Biochemist: The target is a bacterial HMA domain-containing protein: MNEITLPVTGMTCGGCVNSVHKVLTALPGVQSAEVTLTPGQARVVYDAARVDRPAMVQAVVDAGFGVSD

The starting antibody Fv is: VH: EVQLVESGGGLVQPGGSLRLSCAASGFTSSSLNIHWVRQAPGKGLEWVAAIHTAIDETYYADSVKGRFTISADTSKNTAYLQMNSLRAEDTAVYYCSRHNGGSVEEVWGQGTLVTVSS VL: DIQMTQSPSSLSASVGDRVTITCRASQDIDEYLAWYQQKPGKAPKLLIYSTDNLESGVPSRFSGSRSGTDFTLTISSLQPEDFATYYCQQRYNDPRTFGQGTKVEIK

Which site are we discussing?

Structural biologist: It spans target Thr9 to Cys13, mostly loop, the helix from Gly14 to Val23, loop residues Leu37 and Thr38, and Val61 to Gly66. Numbering is sequential along each chain; antibody residues are marked heavy or light, and the rest are the target's. All structures and outcomes come from computed predictions, not measurements.

Biochemist: What comes of heavy N100G+G101N with light Y49S?

Structural biologist: The starting antibody has no reliable placement, so its contacts are unknown. Predicted affinity is essentially unchanged, and placement stays uncertain. The start remains the incumbent, our best so far.

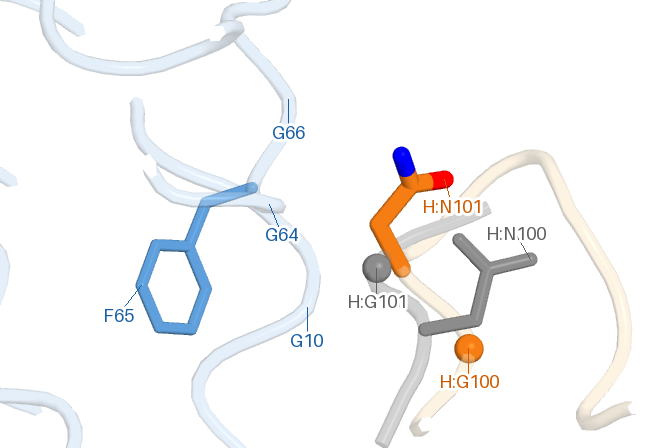
Heavy N100G+G101N near target Gly10 and Phe65, with old side chains gray, new ones orange and target residues blue. Only one of the repeated predictions is pictured each time, with dashes for its possible hydrogen bonds; the description keeps to bonds found in a majority of the models.

Biochemist: And heavy A54Y+I55Y?

Structural biologist: These CDR-H2 positions have no known partners yet. The design underperforms in silico, with no trustworthy structure to explain why.

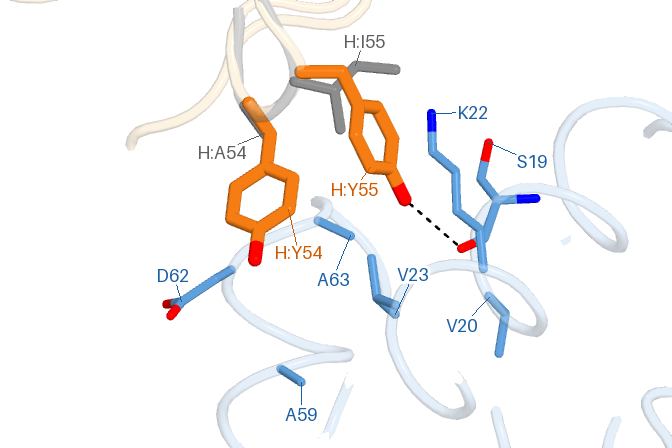
Heavy A54Y+I55Y, overlaid near target Lys22 and Asp62.

Biochemist: What about heavy H52Y+I55Q, in the same loop?

Structural biologist: Again the old contacts are unknown. The modelled interface improves, making this the incumbent. Heavy Gln55 hydrogen-bonds to Ser19 and the Ala63 backbone, bonds to Lys22 through its own backbone, and rests against Val23 and Ala63. Heavy Tyr52 finds no consistent partner. The glutamine may anchor the loop, but either mutation could be responsible.

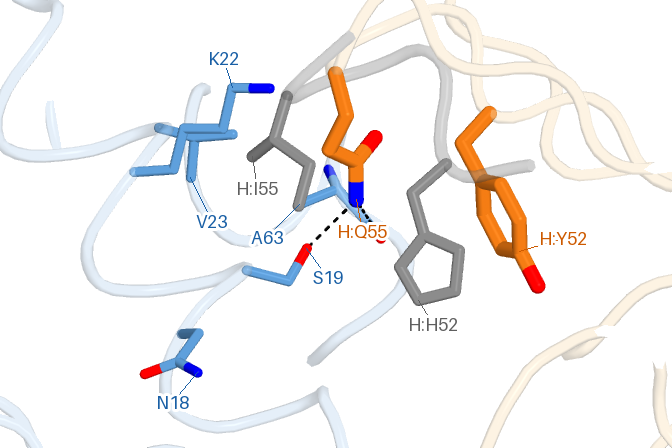
Heavy H52Y+I55Q near target Ser19, Lys22 and Ala63.

Biochemist: How does heavy S31R with light Y32L fare?

Structural biologist: Heavy Ser31 in CDR-H1 hydrogen-bonds to the Asp62 backbone, while light Tyr32 in CDR-L1 covers Thr12, Cys13 and Gly14. Predicted affinity is much lower, and the pose becomes uncertain. Arginine may crowd its site, or leucine may cover less than the ring.

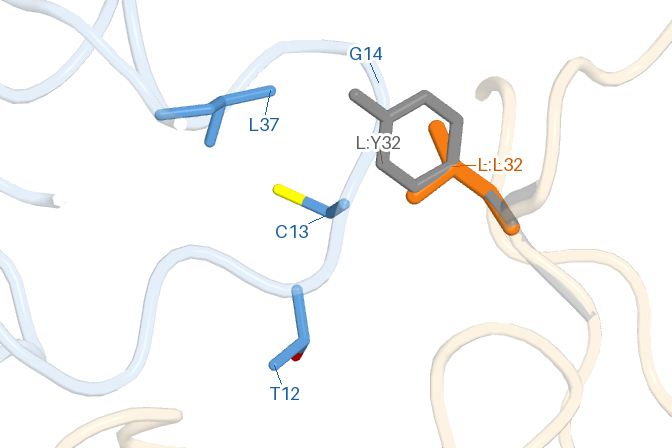
Light Y32L, overlaid near target Thr12, Cys13 and Gly14.

Biochemist: And heavy S29G+S31Q with light R91H?

Structural biologist: Both serines hydrogen-bond to Asp62, and light Arg91 in CDR-L3 pairs backbones with Gly14. This design is far less likely to bind, by the model, and has no dependable placement. Disturbing both serines may release CDR-H1.

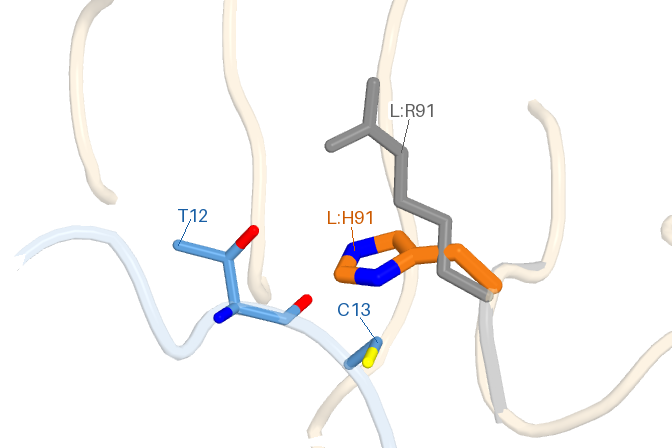
Light R91H, overlaid near target Thr12 and Cys13.

Biochemist: What of heavy S29R with light R91M?

Structural biologist: The old residues bond to Asp62 and Gly14, respectively. The modelled interface deteriorates sharply, leaving no clear pose. A positive charge near Asp62 is apparently not enough here.

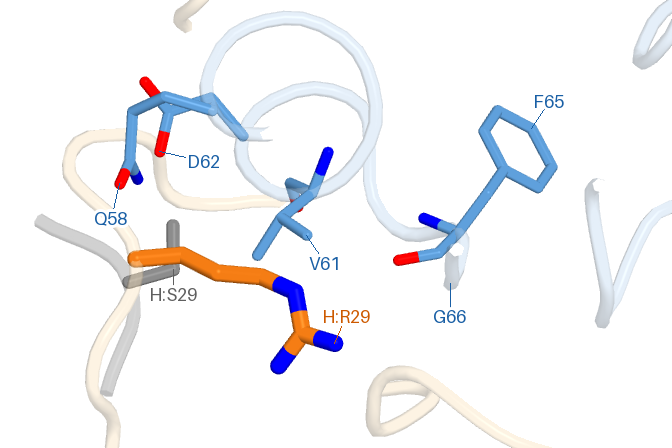
Heavy S29R, overlaid near target Val61 and Asp62.

Biochemist: How about heavy G102K with light Y49H+Y92D?

Structural biologist: The heavy Gly102 backbone, in CDR-H3, bonds to Thr9. Light Tyr49, a framework residue, lies against Thr12, and light Tyr92 grazes Gly14 and Gly15. The design underperforms badly in silico and cannot be placed reliably. Lysine may restrict a turn that glycine allows, though both tyrosines go too.

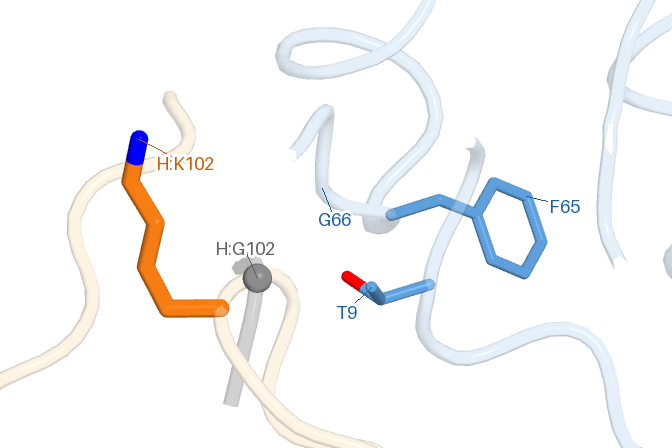
Heavy G102K near target Thr9 and Phe65.

Biochemist: And heavy S29Q+S31N+A54N?

Structural biologist: All three original residues contact Asp62. Predicted affinity is far lower, with no settled pose. Each side chain grows, which suggests limited room there.

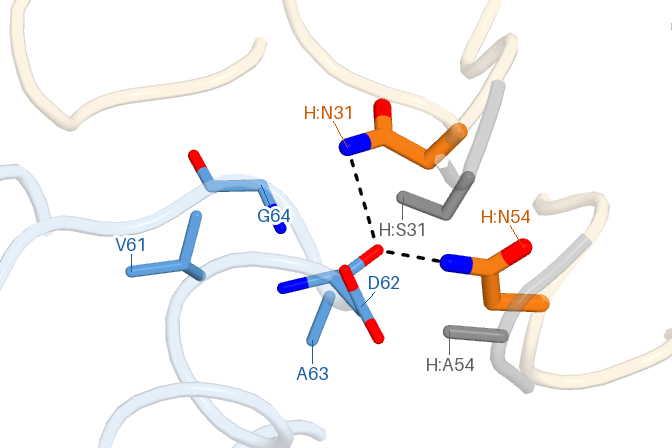
Heavy S31N+A54N near target Asp62 and Ala63.

Biochemist: What happens with heavy S29G and light Y49A?

Structural biologist: The serine bonds to Asp62, and the tyrosine meets Thr12. By the model, binding is less likely. Heavy Gly29 only brushes Asp62, while light Ala49 still reaches Thr12. Losing the hydrogen bond or the ring could explain it.

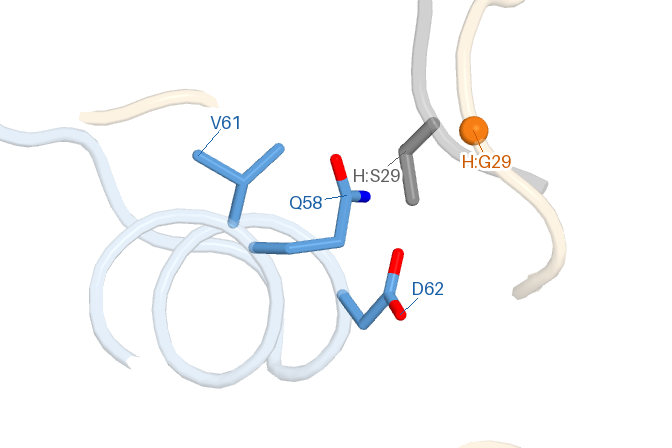
Heavy S29G near target Val61 and Asp62.

Biochemist: And light Y32R+Y92R?

Structural biologist: Light Tyr32 covers Thr12 to Gly14, and light Tyr92 skims Gly14 and Gly15. The modelled interface deteriorates severely, and its contacts become unreadable. Flexible cations probably suit this uncharged patch poorly.

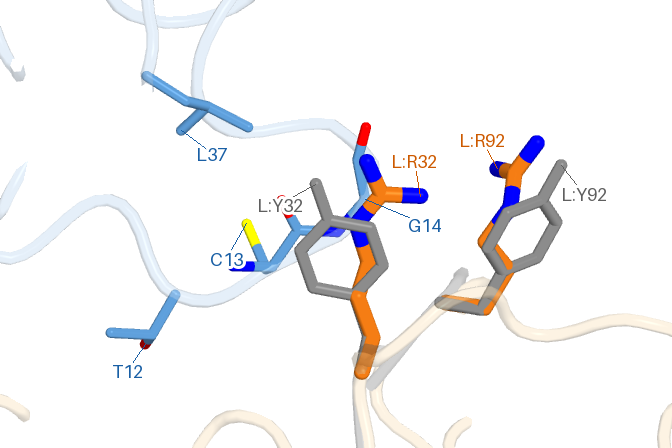
Light Y32R+Y92R, overlaid near target Cys13 and Gly14.

Biochemist: What about heavy S29N+Q55D with light Y49F?

Structural biologist: Heavy Ser29 bonds to Asp62, heavy Gln55 bridges Ser19 and Ala63, and light Tyr49 meets Thr12. Predicted affinity is much lower, without a credible pose. Aspartate may be hard to bury between the helices, but its effect is not isolated.

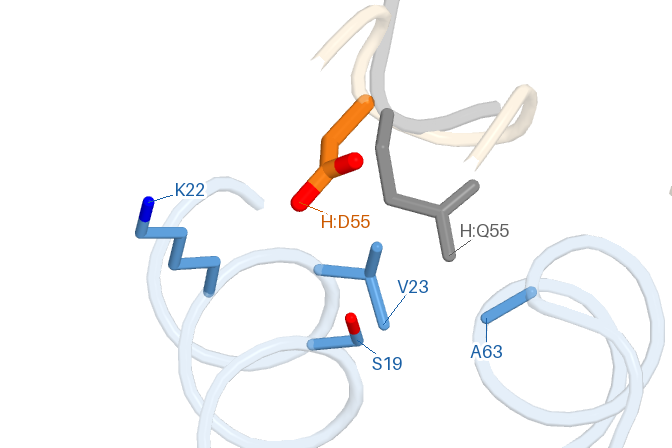
Heavy Q55D near target Ser19, Lys22 and Ala63.

Biochemist: And heavy H99L with light Y32W+R96M?

Structural biologist: Heavy His99 grazes Gly64, light Arg96 grazes Cys13, and light Tyr32 covers Thr12 to Gly14. In silico, the design greatly underperforms, and placement is uncertain. Tryptophan might be too bulky, although the other mutations could matter as much.

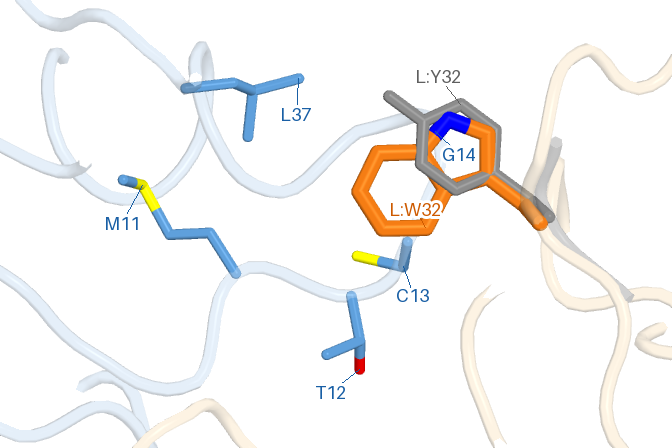
Light Y32W, overlaid near target Cys13 and Leu37.

Biochemist: How does heavy Q55I with light E31D+R91A do?

Structural biologist: Heavy Gln55 bonds to Ser19, Lys22 and Ala63, light Glu31 has no stable partner, and light Arg91 bonds to Gly14. Predicted affinity is higher, and all three mutations carry forward. The restored heavy Ile55 lies against Ser19 and Lys22, and light Asp31 brushes Thr38. Light Ala91 keeps the backbone bond and nestles against Cys13. Heavy Ser29 and Ser31 gain bonds to the target backbone, though some packing on Asp62 and Thr12 goes. The small alanine may let the antibody reseat.

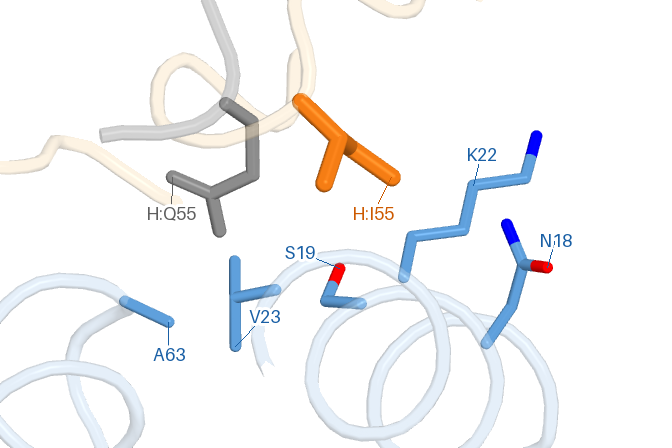
Heavy Q55I near target Ser19 and Lys22.

Biochemist: And heavy I55N+H99F+G102H?

Structural biologist: Heavy Ile55 meets Ser19 and Lys22, heavy His99 now hydrogen-bonds to Thr12, and the heavy Gly102 backbone bonds to Thr9 and Gly10. The model makes binding far less likely and offers no firm pose. Larger rings may crowd CDR-H3 off the target loop.

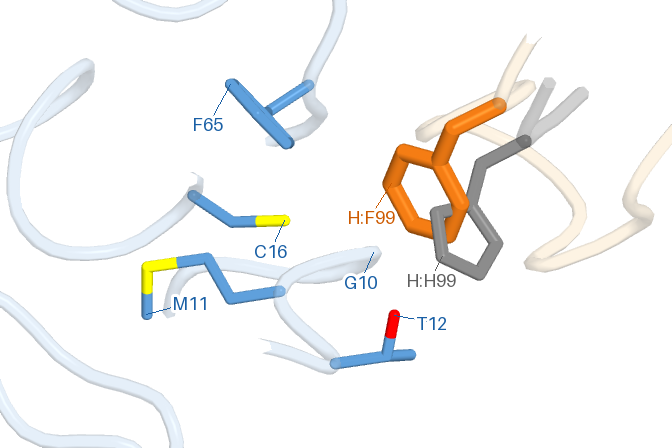
Heavy H99F near target Gly10 and Thr12.

Biochemist: What of heavy G101M with light Y49S?

Structural biologist: The glycine skims Gly64 and Phe65, and the tyrosine meets Thr12. The modelled interface deteriorates. Methionine packs against Val61, Gly64 and Phe65, and serine still reaches Thr12, but heavy Ser29 loses bonds to Val61 and Gly64, and heavy Gly102 its bond to Thr9. Added bulk may displace these neighbours.

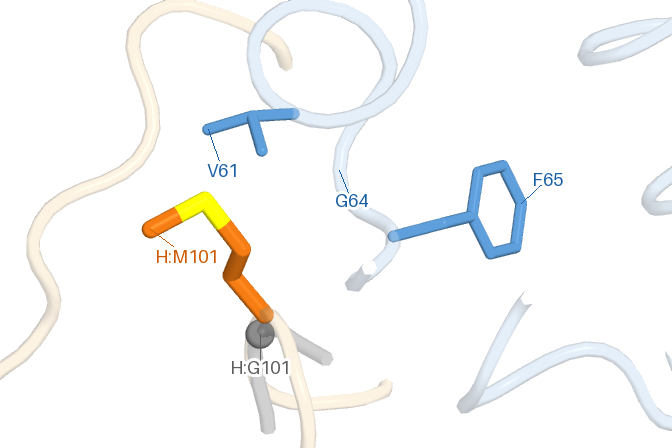
Heavy G101M near target Val61, Gly64 and Phe65.

Biochemist: And heavy S31A+V104S?

Structural biologist: Heavy Ser31 bonds to the backbone from Asp62 to Gly64, while heavy Val104 rests on Gly10 and Thr12. This design outperforms the incumbent in silico and replaces it. Heavy Ala31 keeps the packing against Ala63, and heavy Ser104 just brushes Gly10 and Thr12. Contacts are mostly lost, so they do not explain the gain.

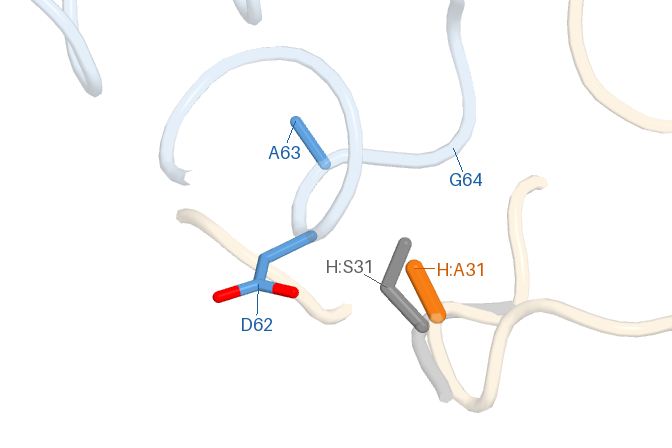
Heavy S31A near target Asp62, Ala63 and Gly64.

Biochemist: What about heavy H99V+N100E?

Structural biologist: The histidine bonds to Thr12, and the asparagine lacks a regular partner. Binding is more likely, by the model, so both mutations stay. Heavy Val99 sits against Gly10 and Thr12, and heavy Glu100 grazes Gly10. Backbone bonds to Thr9 and Gly10 pass from heavy Gly102 to heavy Gly101, suggesting that CDR-H3 shifts into a better fit.

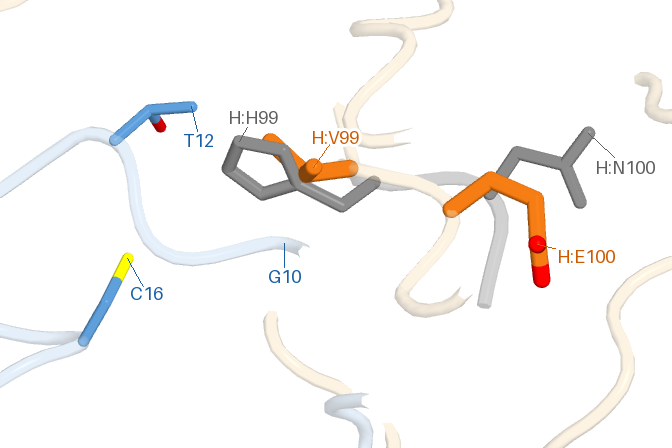
Heavy H99V+N100E near target Gly10 and Thr12.

Biochemist: And light L33F+N93D+R96Q?

Structural biologist: Of these, only light Arg96 consistently touches the target, at Cys13. Predicted affinity is higher, giving a new incumbent. Light Gln96 hardly reaches Cys13, and the other two still lack steady contacts. Elsewhere, heavy Gly102 regains its Thr9 bond and light Asp31 settles against Thr38, while some heavy-chain packing goes. The benefit may be indirect.

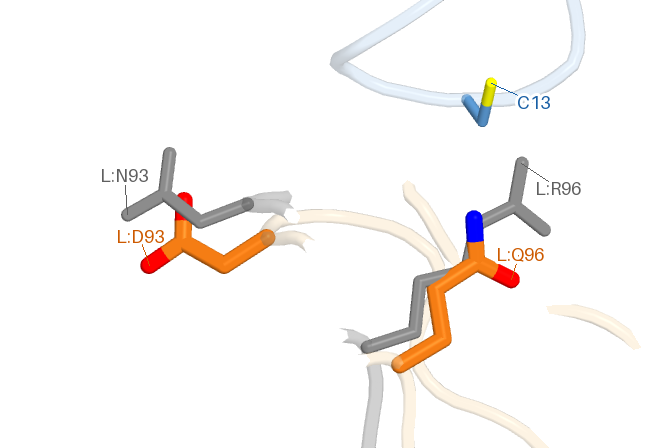
Light N93D+R96Q near target Cys13.

Biochemist: Which design is best overall?

Structural biologist: This last one, with a confidently modelled interface and far higher predicted affinity than the start: VH: EVQLVESGGGLVQPGGSLRLSCAASGFTSSALNIHWVRQAPGKGLEWVAAIYTAIDETYYADSVKGRFTISADTSKNTAYLQMNSLRAEDTAVYYCSRVEGGSSEEVWGQGTLVTVSS VL: DIQMTQSPSSLSASVGDRVTITCRASQDIDDYFAWYQQKPGKAPKLLIYSTDNLESGVPSRFSGSRSGTDFTLTISSLQPEDFATYYCQQAYDDPQTFGQGTKVEIK

It carries heavy S31A+H52Y+H99V+N100E+V104S and light E31D+L33F+R91A+N93D+R96Q.

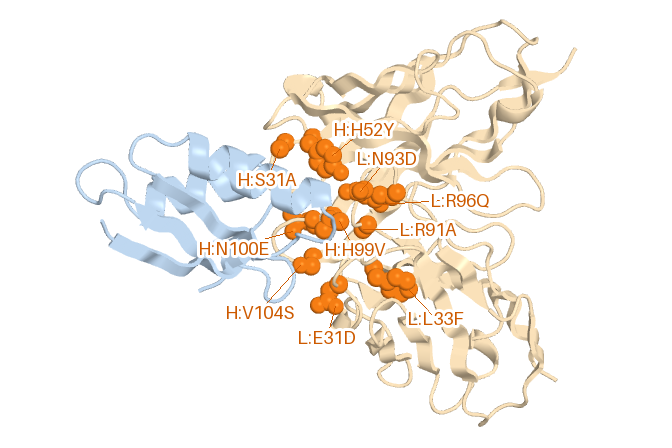
The final complex, with the target pale blue, the binder pale orange and side chains that differ from the start as orange spheres.

Biochemist: So what does this target want?

Structural biologist: The predictions favor small residues against its backbone: heavy Gly101 and Gly102 bonding to Thr9, heavy Val99 and Ser104 at Gly10, heavy Ser29 at Val61, and heavy Ala31, Asn33 and Ala54 around Ala63. Along the first helix, they favor heavy Tyr52 on Gly15, hydrophobic heavy Ile55 against Ser19 and Lys22, and acidic heavy Glu57 bonding to Asn18 and forming a salt bridge with Lys22. Aromatic light Tyr32 and Tyr49, with small light Ala91, cover Thr12 to Gly14, while light Ser50 meets Leu37 and light Asp31 bonds to Thr38.

They disfavor bulk at heavy positions 29, 31, 54 and 102, methionine at heavy 101, and replacing those light tyrosines. Since every design combines mutations, each single-position preference remains an inference.